Substitutions in a minibinder against a Bacillales RNA polymerase sigma subunit

The target is RNA polymerase subunit sigma from Bacillales, possibly a single domain of it.

Target sequence: MAGRPFTRGGFIIGVPKLSEPKQVRLLLSDIHALQARANSGDYTAVDVLVDLGAAIKQANLTRRQREALHYVYVRDMTQSAAAAEMGSRQQRVADYVAGAEQKIADVYYYWAGHKEGYDV

Starting binder sequence: MSTFLTIFDFLEELYDLAKKILNEELGKTKDGKISERAKRKIARAVARELARRQGPKLLKGMTEEEAEKLLRLAEILAFAMVEKFLKAQ

Predicted complex (target, then binder):
């Protein structure tokens, strides 16, 4: 199931933990729907995007990791196609994506242990 | 070839600006409280600053309608970020 975490009143209820890279992958695969929902005033999607932004900020992704996520999840390209765009090999793009997903998942894991979304 | 102004860069910049501008406004208060009206003003200021910094990249090749949608999204997200920062403090 694509990850669609939601918050109401400032905490997350009934949402799979994003502390695993697989769950981060599912969330990112839903990015277009999240943007569309947020633009239409869906506060659940707004909260998800806000949390994702904070997680990405704390994850300290490299430029190449950001590029890889962009091509794969925003442009909906295969890793091979993304590699061609990045002047790289497919395995390198796979590593960038996996590394980025793990870094983001680690942030969500840290937050779960501290029970506070935006504190560093 | 694609641009590198991604949704992720947008969210990161928005987060930084929201935190920066909110902290500046908190520094002007004695009790650390921000009214609902002030929160909306902060969110609008964040969105304007984002547009100023990223305008050439964000608005290049973009229709007026697309730009308006993006700026509206920035303000919506900035307000939510401000509220979450205040709640976490």
């Amino acid at each position: 199931m694509a990850g669609r975490p939601f918050t109401r009143g400032g905490f997350i209820i009934g949402v799979p933990k994003l502390s695993e890279p697989k769950q981060v992958r599912l969330l990112l695969s839903d990015i277009h729907a999240l943007q569309a929902r947020a633009n239409s005033g869906d506060y659940t999607a707004v909260d998800v995007l806000v949390d994702l932004g904070a997680a990405i900020k704390q994850a300290n992704l490299t430029r190449r990791q950001r590029e890889a996520l962009h091509y794969v999840y925003v442009r909906d390209m295969t890793q091979s196609a993304a590699a061609a765009e990045m002047g790289s090999r497919q395995q390198r793009v796979a590593d960038y994506v996996a590394g980025a997903e793990q870094k983001i998942a680690d942030v969500y894991y840290y937050w779960a242990g501290h029970k506070e979304g935006y504190d560093v | 070839m694609s641009t590198f102004l991604t949704i992720f860069d947008f969210l990161e910049e928005l987060y930084d600006l929201a935190k920066k501008i909110l902290n500046e406004e908190l520094g002007k208060t004695k009790d650390g409280k921000i009214s609902e009206r002030a929160k909306r003003k902060i969110a609008r200021a964040v969105a304007r600053e984002l547009a100023r910094r990223q305008g050439p990249k964000l608005l290049k090749g973009m229709t007026e309608e697309e730009a308006e949608k993006l700026l509206r999204l920035a303000e919506i997200l900035a307000f939510a970020m401000v509220e979450k920062f205040l709640k976490a403090q």

All structures and binding outcomes described here are computed predictions, not measurements.

The first mutant carries L17I and shows essentially no predicted change in affinity compared with the starting design. Neither leucine nor isoleucine at this site in the binder's first helix makes lasting contact with the target, which probably explains the tolerance. The starting design remains the running best.

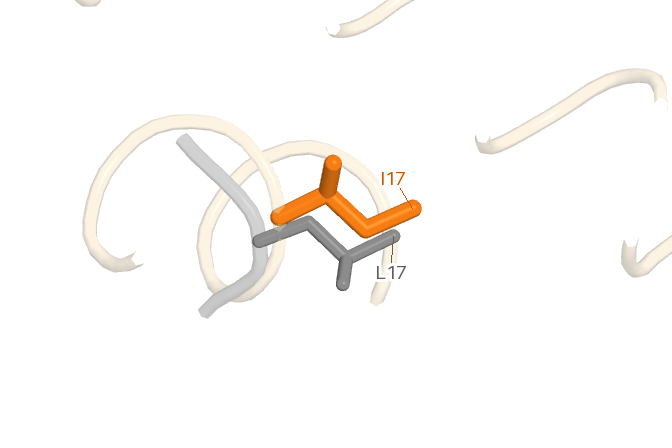
Close-up of L17I, with no target residue near enough to draw; in all close-ups the old side chain is gray, the new one orange and target residues blue. Only one of the repeated predictions is pictured each time, with dashes for its possible hydrogen bonds; the description keeps to bonds found in a majority of the models.

Mutant M1L/F8Y/K84S/K87Y behaves in the model as a severely compromised binder, with no reliable placement on the target. In the running best, binder F8 nestles among target L28, I56, L69 and V74, while K84 forms salt bridges with target D47 and D51. Adding a hydroxyl to that nonpolar pocket and removing the positive charge could both be costly, but their effects cannot be separated.

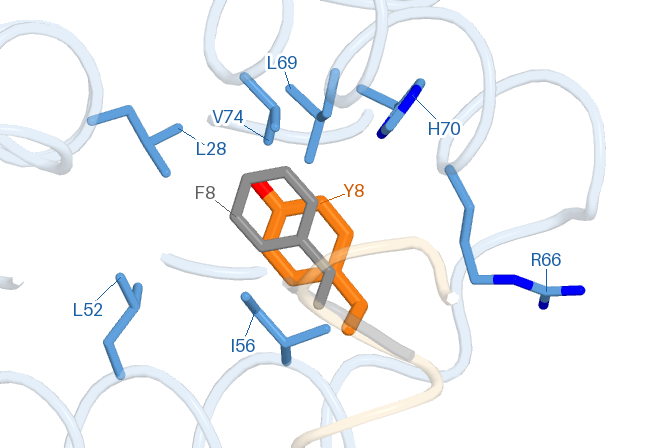
F8Y with target L28, I56, L69 and V74.

Modelled binding after L11S/I76T/A80S/A88P drops sharply relative to the running best, and the complex becomes uncertain. Binder L11 and I76 originally rest against target G53 and V46, with A80 grazing V46 and V50. Smaller or more polar residues may cover this surface poorly, and proline could disturb the end of the binder's third helix.

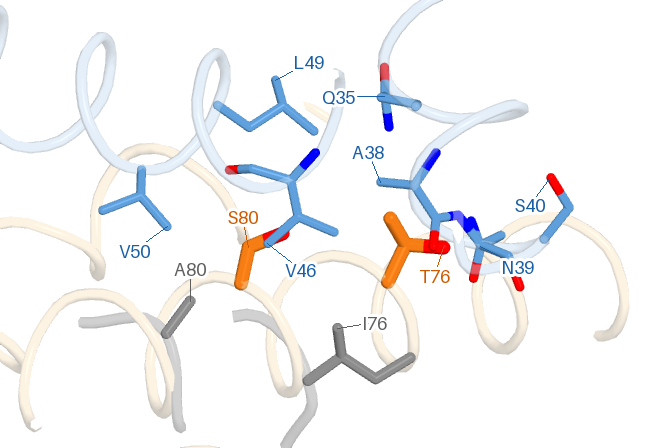
I76T and A80S laid onto the earlier pose, with target N39, V46 and V50.

For L11A alone, the computed outcome is negative for binding. Leucine lies against target G53, whereas alanine hardly reaches it, and the salt bridge from binder E12 to target R66 also disappears. Because glycine has no side chain, the binder probably has to supply the bulk that fills this spot.

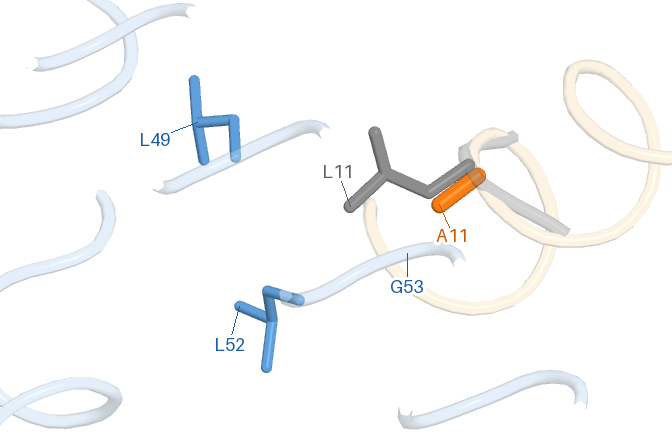
L11A with target L49, L52 and G53.

Compared with the running best, the binder carrying F8S/K84W shows a large predicted loss of affinity and no dependable binding geometry. Serine would leave the pocket around target L28, I56, L69 and V74 largely empty, and tryptophan cannot replace the charge that lysine offers target D47 and D51. Either substitution could be responsible.

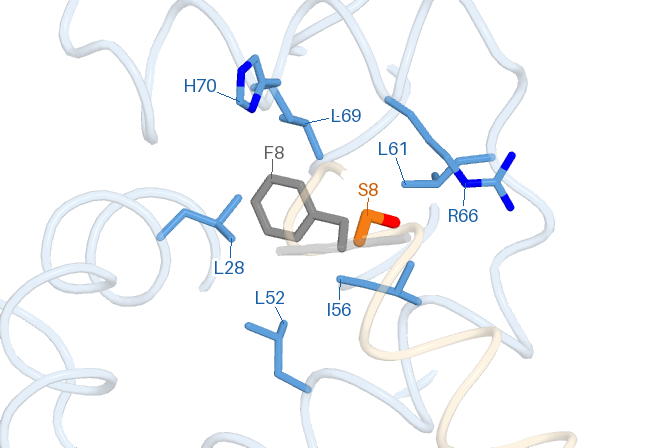
F8S laid onto the earlier pose, with target L28, I56 and L69.

Mutant K84T is predicted to be a weaker binder. Lysine lies along target V50 and Y118 and pairs with both D47 and D51, while threonine only brushes V50. This single substitution suggests that the site rewards a long side chain that crosses nonpolar surface and delivers a positive charge to the aspartates.

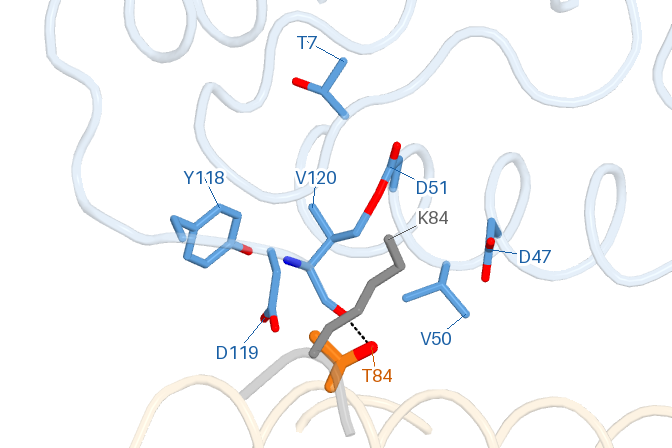
K84T with target D47, V50, D51 and Y118.

Per the model, binding after F8V/Y15W/M81T/K87M moves downward. Valine retains only target I56 of the four pocket residues touched by phenylalanine, and T81 loses most of methionine's contact with target V50. Binder W15 keeps target A54 and K57 and adds Y118, and binder I7 gains target I31. The thinner packing at positions 8 and 81 plausibly outweighs these additions.

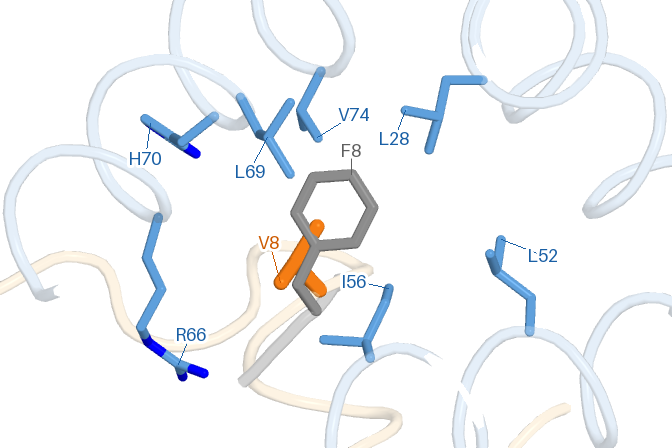
F8V with target L28, I56, L69 and V74.

The computed result for A80L/K84R against the running best is unfavorable for binding. Leucine packs against target V46, D47 and V50, where alanine had little contact. Arginine preserves both salt bridges and the V50 contact but gives up packing with target D47 and Y118. Crowding between the enlarged side chains is possible, although the contacts do not clearly explain the decline.

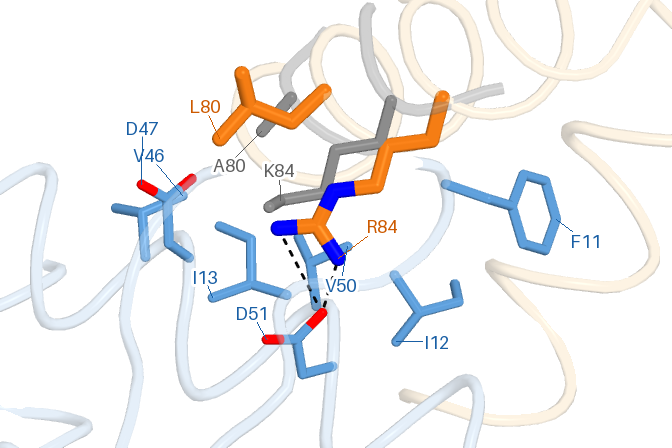
A80L and K84R with target V46, D47, V50 and D51.

The binder carrying I7V/L11V shows a steep predicted fall in affinity, and the model cannot place it with confidence. Binder I7 and L11 normally meet target V74 and G53. Both substitutions stay hydrophobic but shorten the side chain, suggesting, in line with L11A, that reach matters on this face of the first helix.

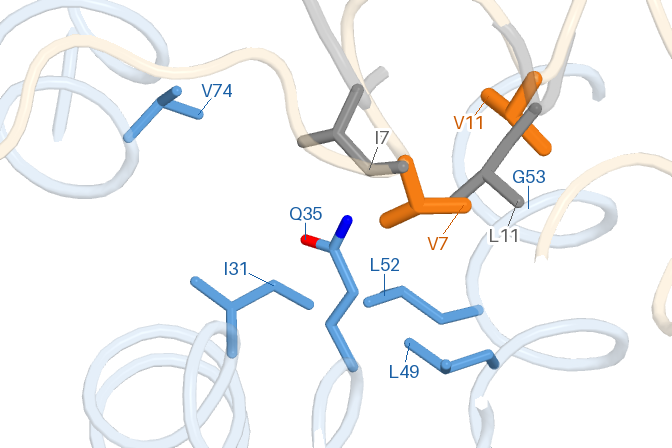
I7V and L11V with target I31, L49, G53 and V74.

Mutant F8Y/L73M behaves as a much poorer binder in the prediction, without a trustworthy pose. It alters the residue in the target's nonpolar pocket and the leucine lying against target A38 and N39. Both mutants containing F8Y fare badly, consistent with a penalty for burying the hydroxyl, but neither isolates it.

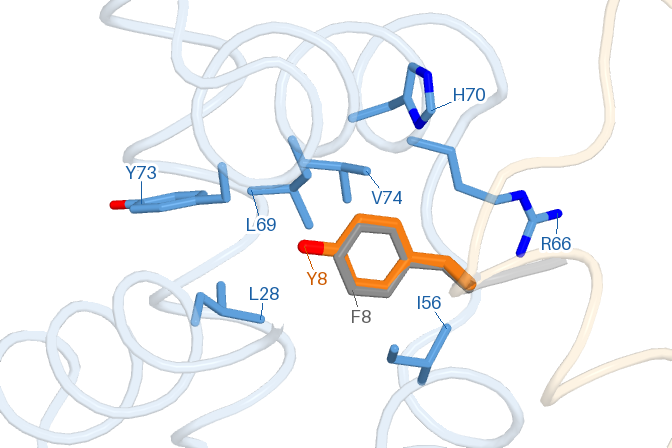
F8Y with target L28, I56, L69 and V74.

Relative to the running best, predicted binding declines after M1R/F4N/F85S/K87Q. Binder F4 rests on target E67, whereas N4 merely skims target Y71, and position 1 loses its faint contacts. Positions 85 and 87 have no persistent target contact before or after, yet nearby K84 loses its salt bridge to target D51. Part of the cost may therefore be indirect.

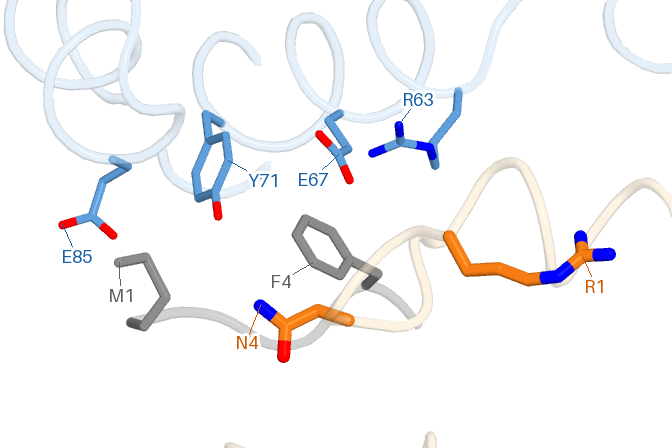
F4N and M1R with target R63, E67, Y71 and E85.

For S2Q/F8V/L11S/Y15Q, the computed outcome is strongly negative, and the docking is unresolved. Binder S2 originally hydrogen-bonds to target Y71, while F8, L11 and Y15 cover a stretch including target G53, A54, I56 and K57. Shrinking three side chains along one helix face probably removes too much packing.

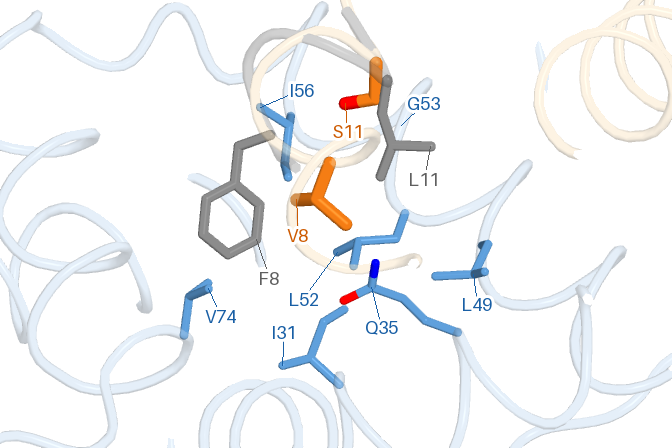
F8V and L11S laid onto the earlier pose, with target L49, G53, I56 and V74.

In comparison with the running best, L73Y/K84F brings a large predicted loss of affinity, with no well-defined complex. Phenylalanine cannot form lysine's salt bridges with target D47 and D51, and tyrosine may be too bulky beside target A38 and N39. The result fits K84T, although it does not separate the two substitutions.

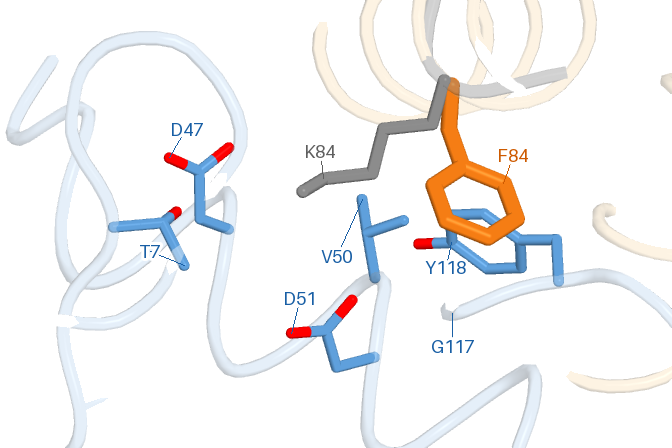
K84F laid onto the earlier pose, with target D47, V50, D51 and Y118.

Mutant F8V/E12R/L73I/L77K is modelled as a far weaker binder whose position on the target is uncertain. E12R replaces the acidic partner of target R66 with a like charge, close to target K57 as well. L77K puts a charge where leucine meets target V46 and L49. Either mismatch could add to the reduced pocket filling by V8.

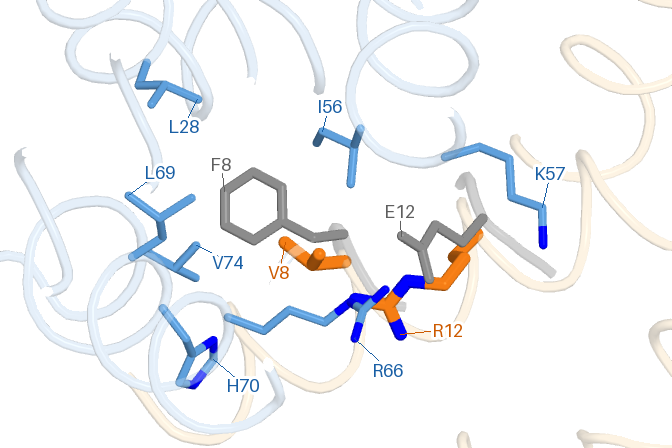
F8V and E12R laid onto the earlier pose, with target I56, K57, R66 and L69.

Per the model, binding after M1F/F4E moves upward. In the binder's N-terminal loop, E4 trades phenylalanine's contact with target E67 for a salt bridge to target R75, plus packing and a hydrogen bond with H70. Binder E83 also gains a hydrogen bond to target Y43. F1 has no lasting target contact, so the new charge pairing is the likelier explanation, though it is not tested alone. This mutant becomes the running best.

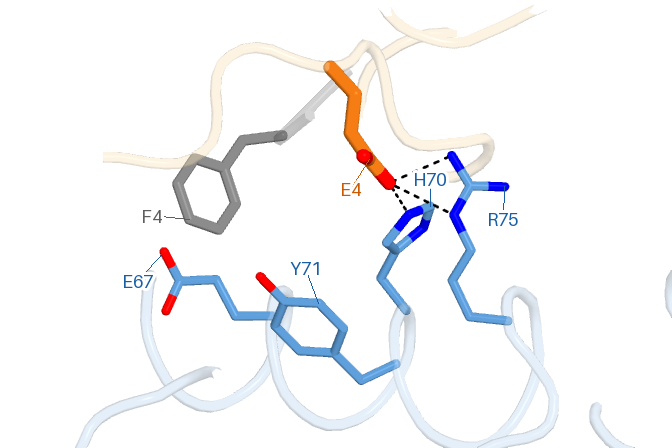
F4E with target E67, H70, Y71 and R75.

Computed against this new running best, N23W/I76S/L77I/A80F is strongly detrimental to binding. Binder F80 gains packing with target Y43 and V46, and W23 reaches target M1, but I77 only grazes target V46 and V50, whereas leucine sat firmly on V46 and L49. The hydrogen bonds from binder E4 and E83 also vanish. Extra bulk at position 80 may displace the helix, but no single cause is established.

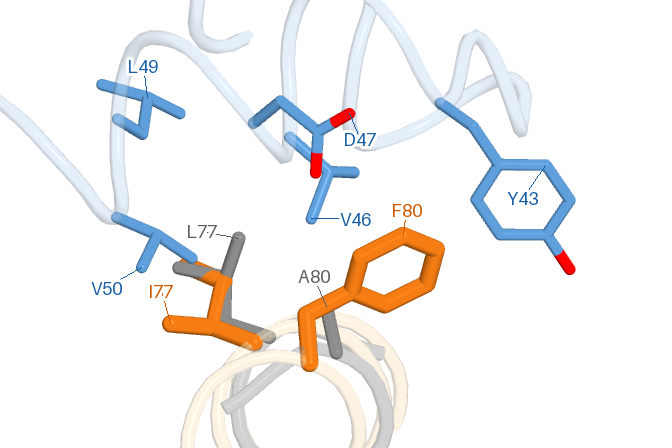
A80F and L77I with target Y43, V46, L49 and V50.

The binder carrying I76K shows a predicted gain in affinity over the running best. Isoleucine has only marginal contact with target A38, N39 and V46, whereas lysine hydrogen-bonds to the N39 backbone. Elsewhere, binder Y15 bonds to the backbone of target G117 and F85 settles against target Y118 and D119, while binder F8 and L11 lose target H70 and L52, respectively. A long polar side chain appears to suit this edge, perhaps partly by reseating the binder. I76K joins the running best.

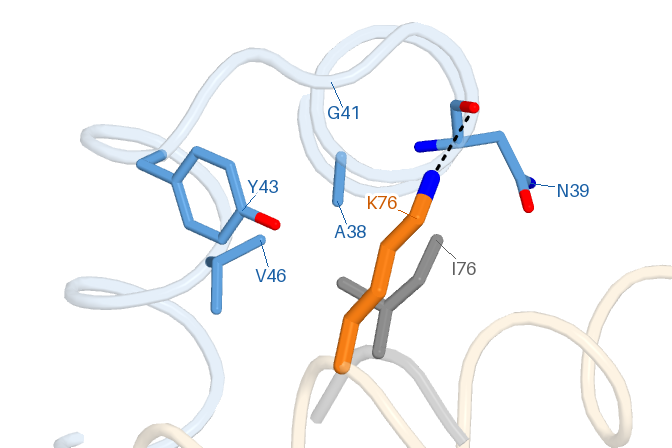
I76K with target A38, N39, G41 and V46.

Mutant F8L/N23R/K69Q/A80T behaves in the model as an improved binder. L8 keeps target I56, L69 and V74 and exchanges L28 for I31, so the pocket apparently does not require an aromatic ring. T80 packs against target V46 and V50, which alanine only grazes. Binder positions 23 and 69 keep their contact with target V120 and light touch on N39, respectively. Binder Y15 gains a hydrogen bond to target Q58 and K84 recovers its salt bridge to D47, while K76 loses its backbone bond and L11 leaves G53. No substitution can be credited individually, and all four are retained.

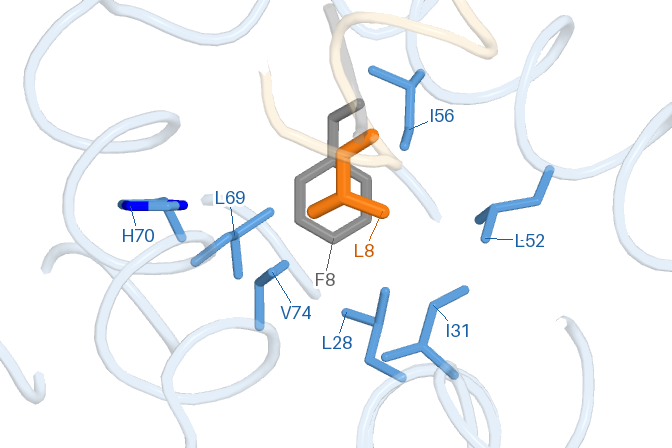
F8L with target L28, I31, I56, L69 and V74.

The best design overall carries M1F, F4E, F8L, N23R, K69Q, I76K and A80T. It is predicted to bind far better than the starting design, with a confidently modelled interface.

Final binder sequence: FSTELTILDFLEELYDLAKKILREELGKTKDGKISERAKRKIARAVARELARRQGPKLLKGMTEEEAEQLLRLAEKLAFTMVEKFLKAQ

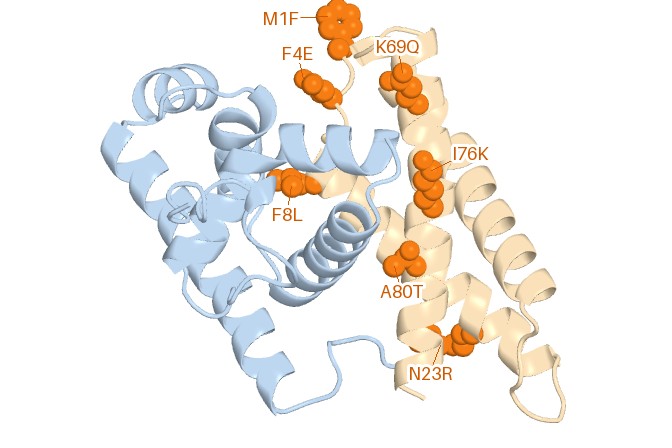
The final complex, with the target pale blue, the binder pale orange and side chains that differ from the start as orange spheres.

For this target, the predictions favor two helices with well-fitted nonpolar side chains flanked by complementary charges. On the binder's first helix, I7, leucine or phenylalanine at position 8, and L11 cover target I31, L49, I56, L69 and V74. Acidic D9, E12 and D16 pair with target R66 and K57. On the third helix, L73, L77, T80 and M81 cover target A38, V46, L49 and V50, and K84 bridges target D47 and D51. Binder Y15, K19, L22, R23, F85 and A88 hold the target's C-terminal loop, G117 to V120. Glutamate at binder position 4 and lysine at 76 accompany predicted gains, although their new bonds do not persist in the final model.

The predictions most directly disfavor shortening binder L11 or replacing K84 with a short, neutral residue. On the weaker evidence of combined substitutions, they also disfavor small or hydroxyl-bearing residues at position 8, positive charge at 12 or 77, and bulky residues at 80.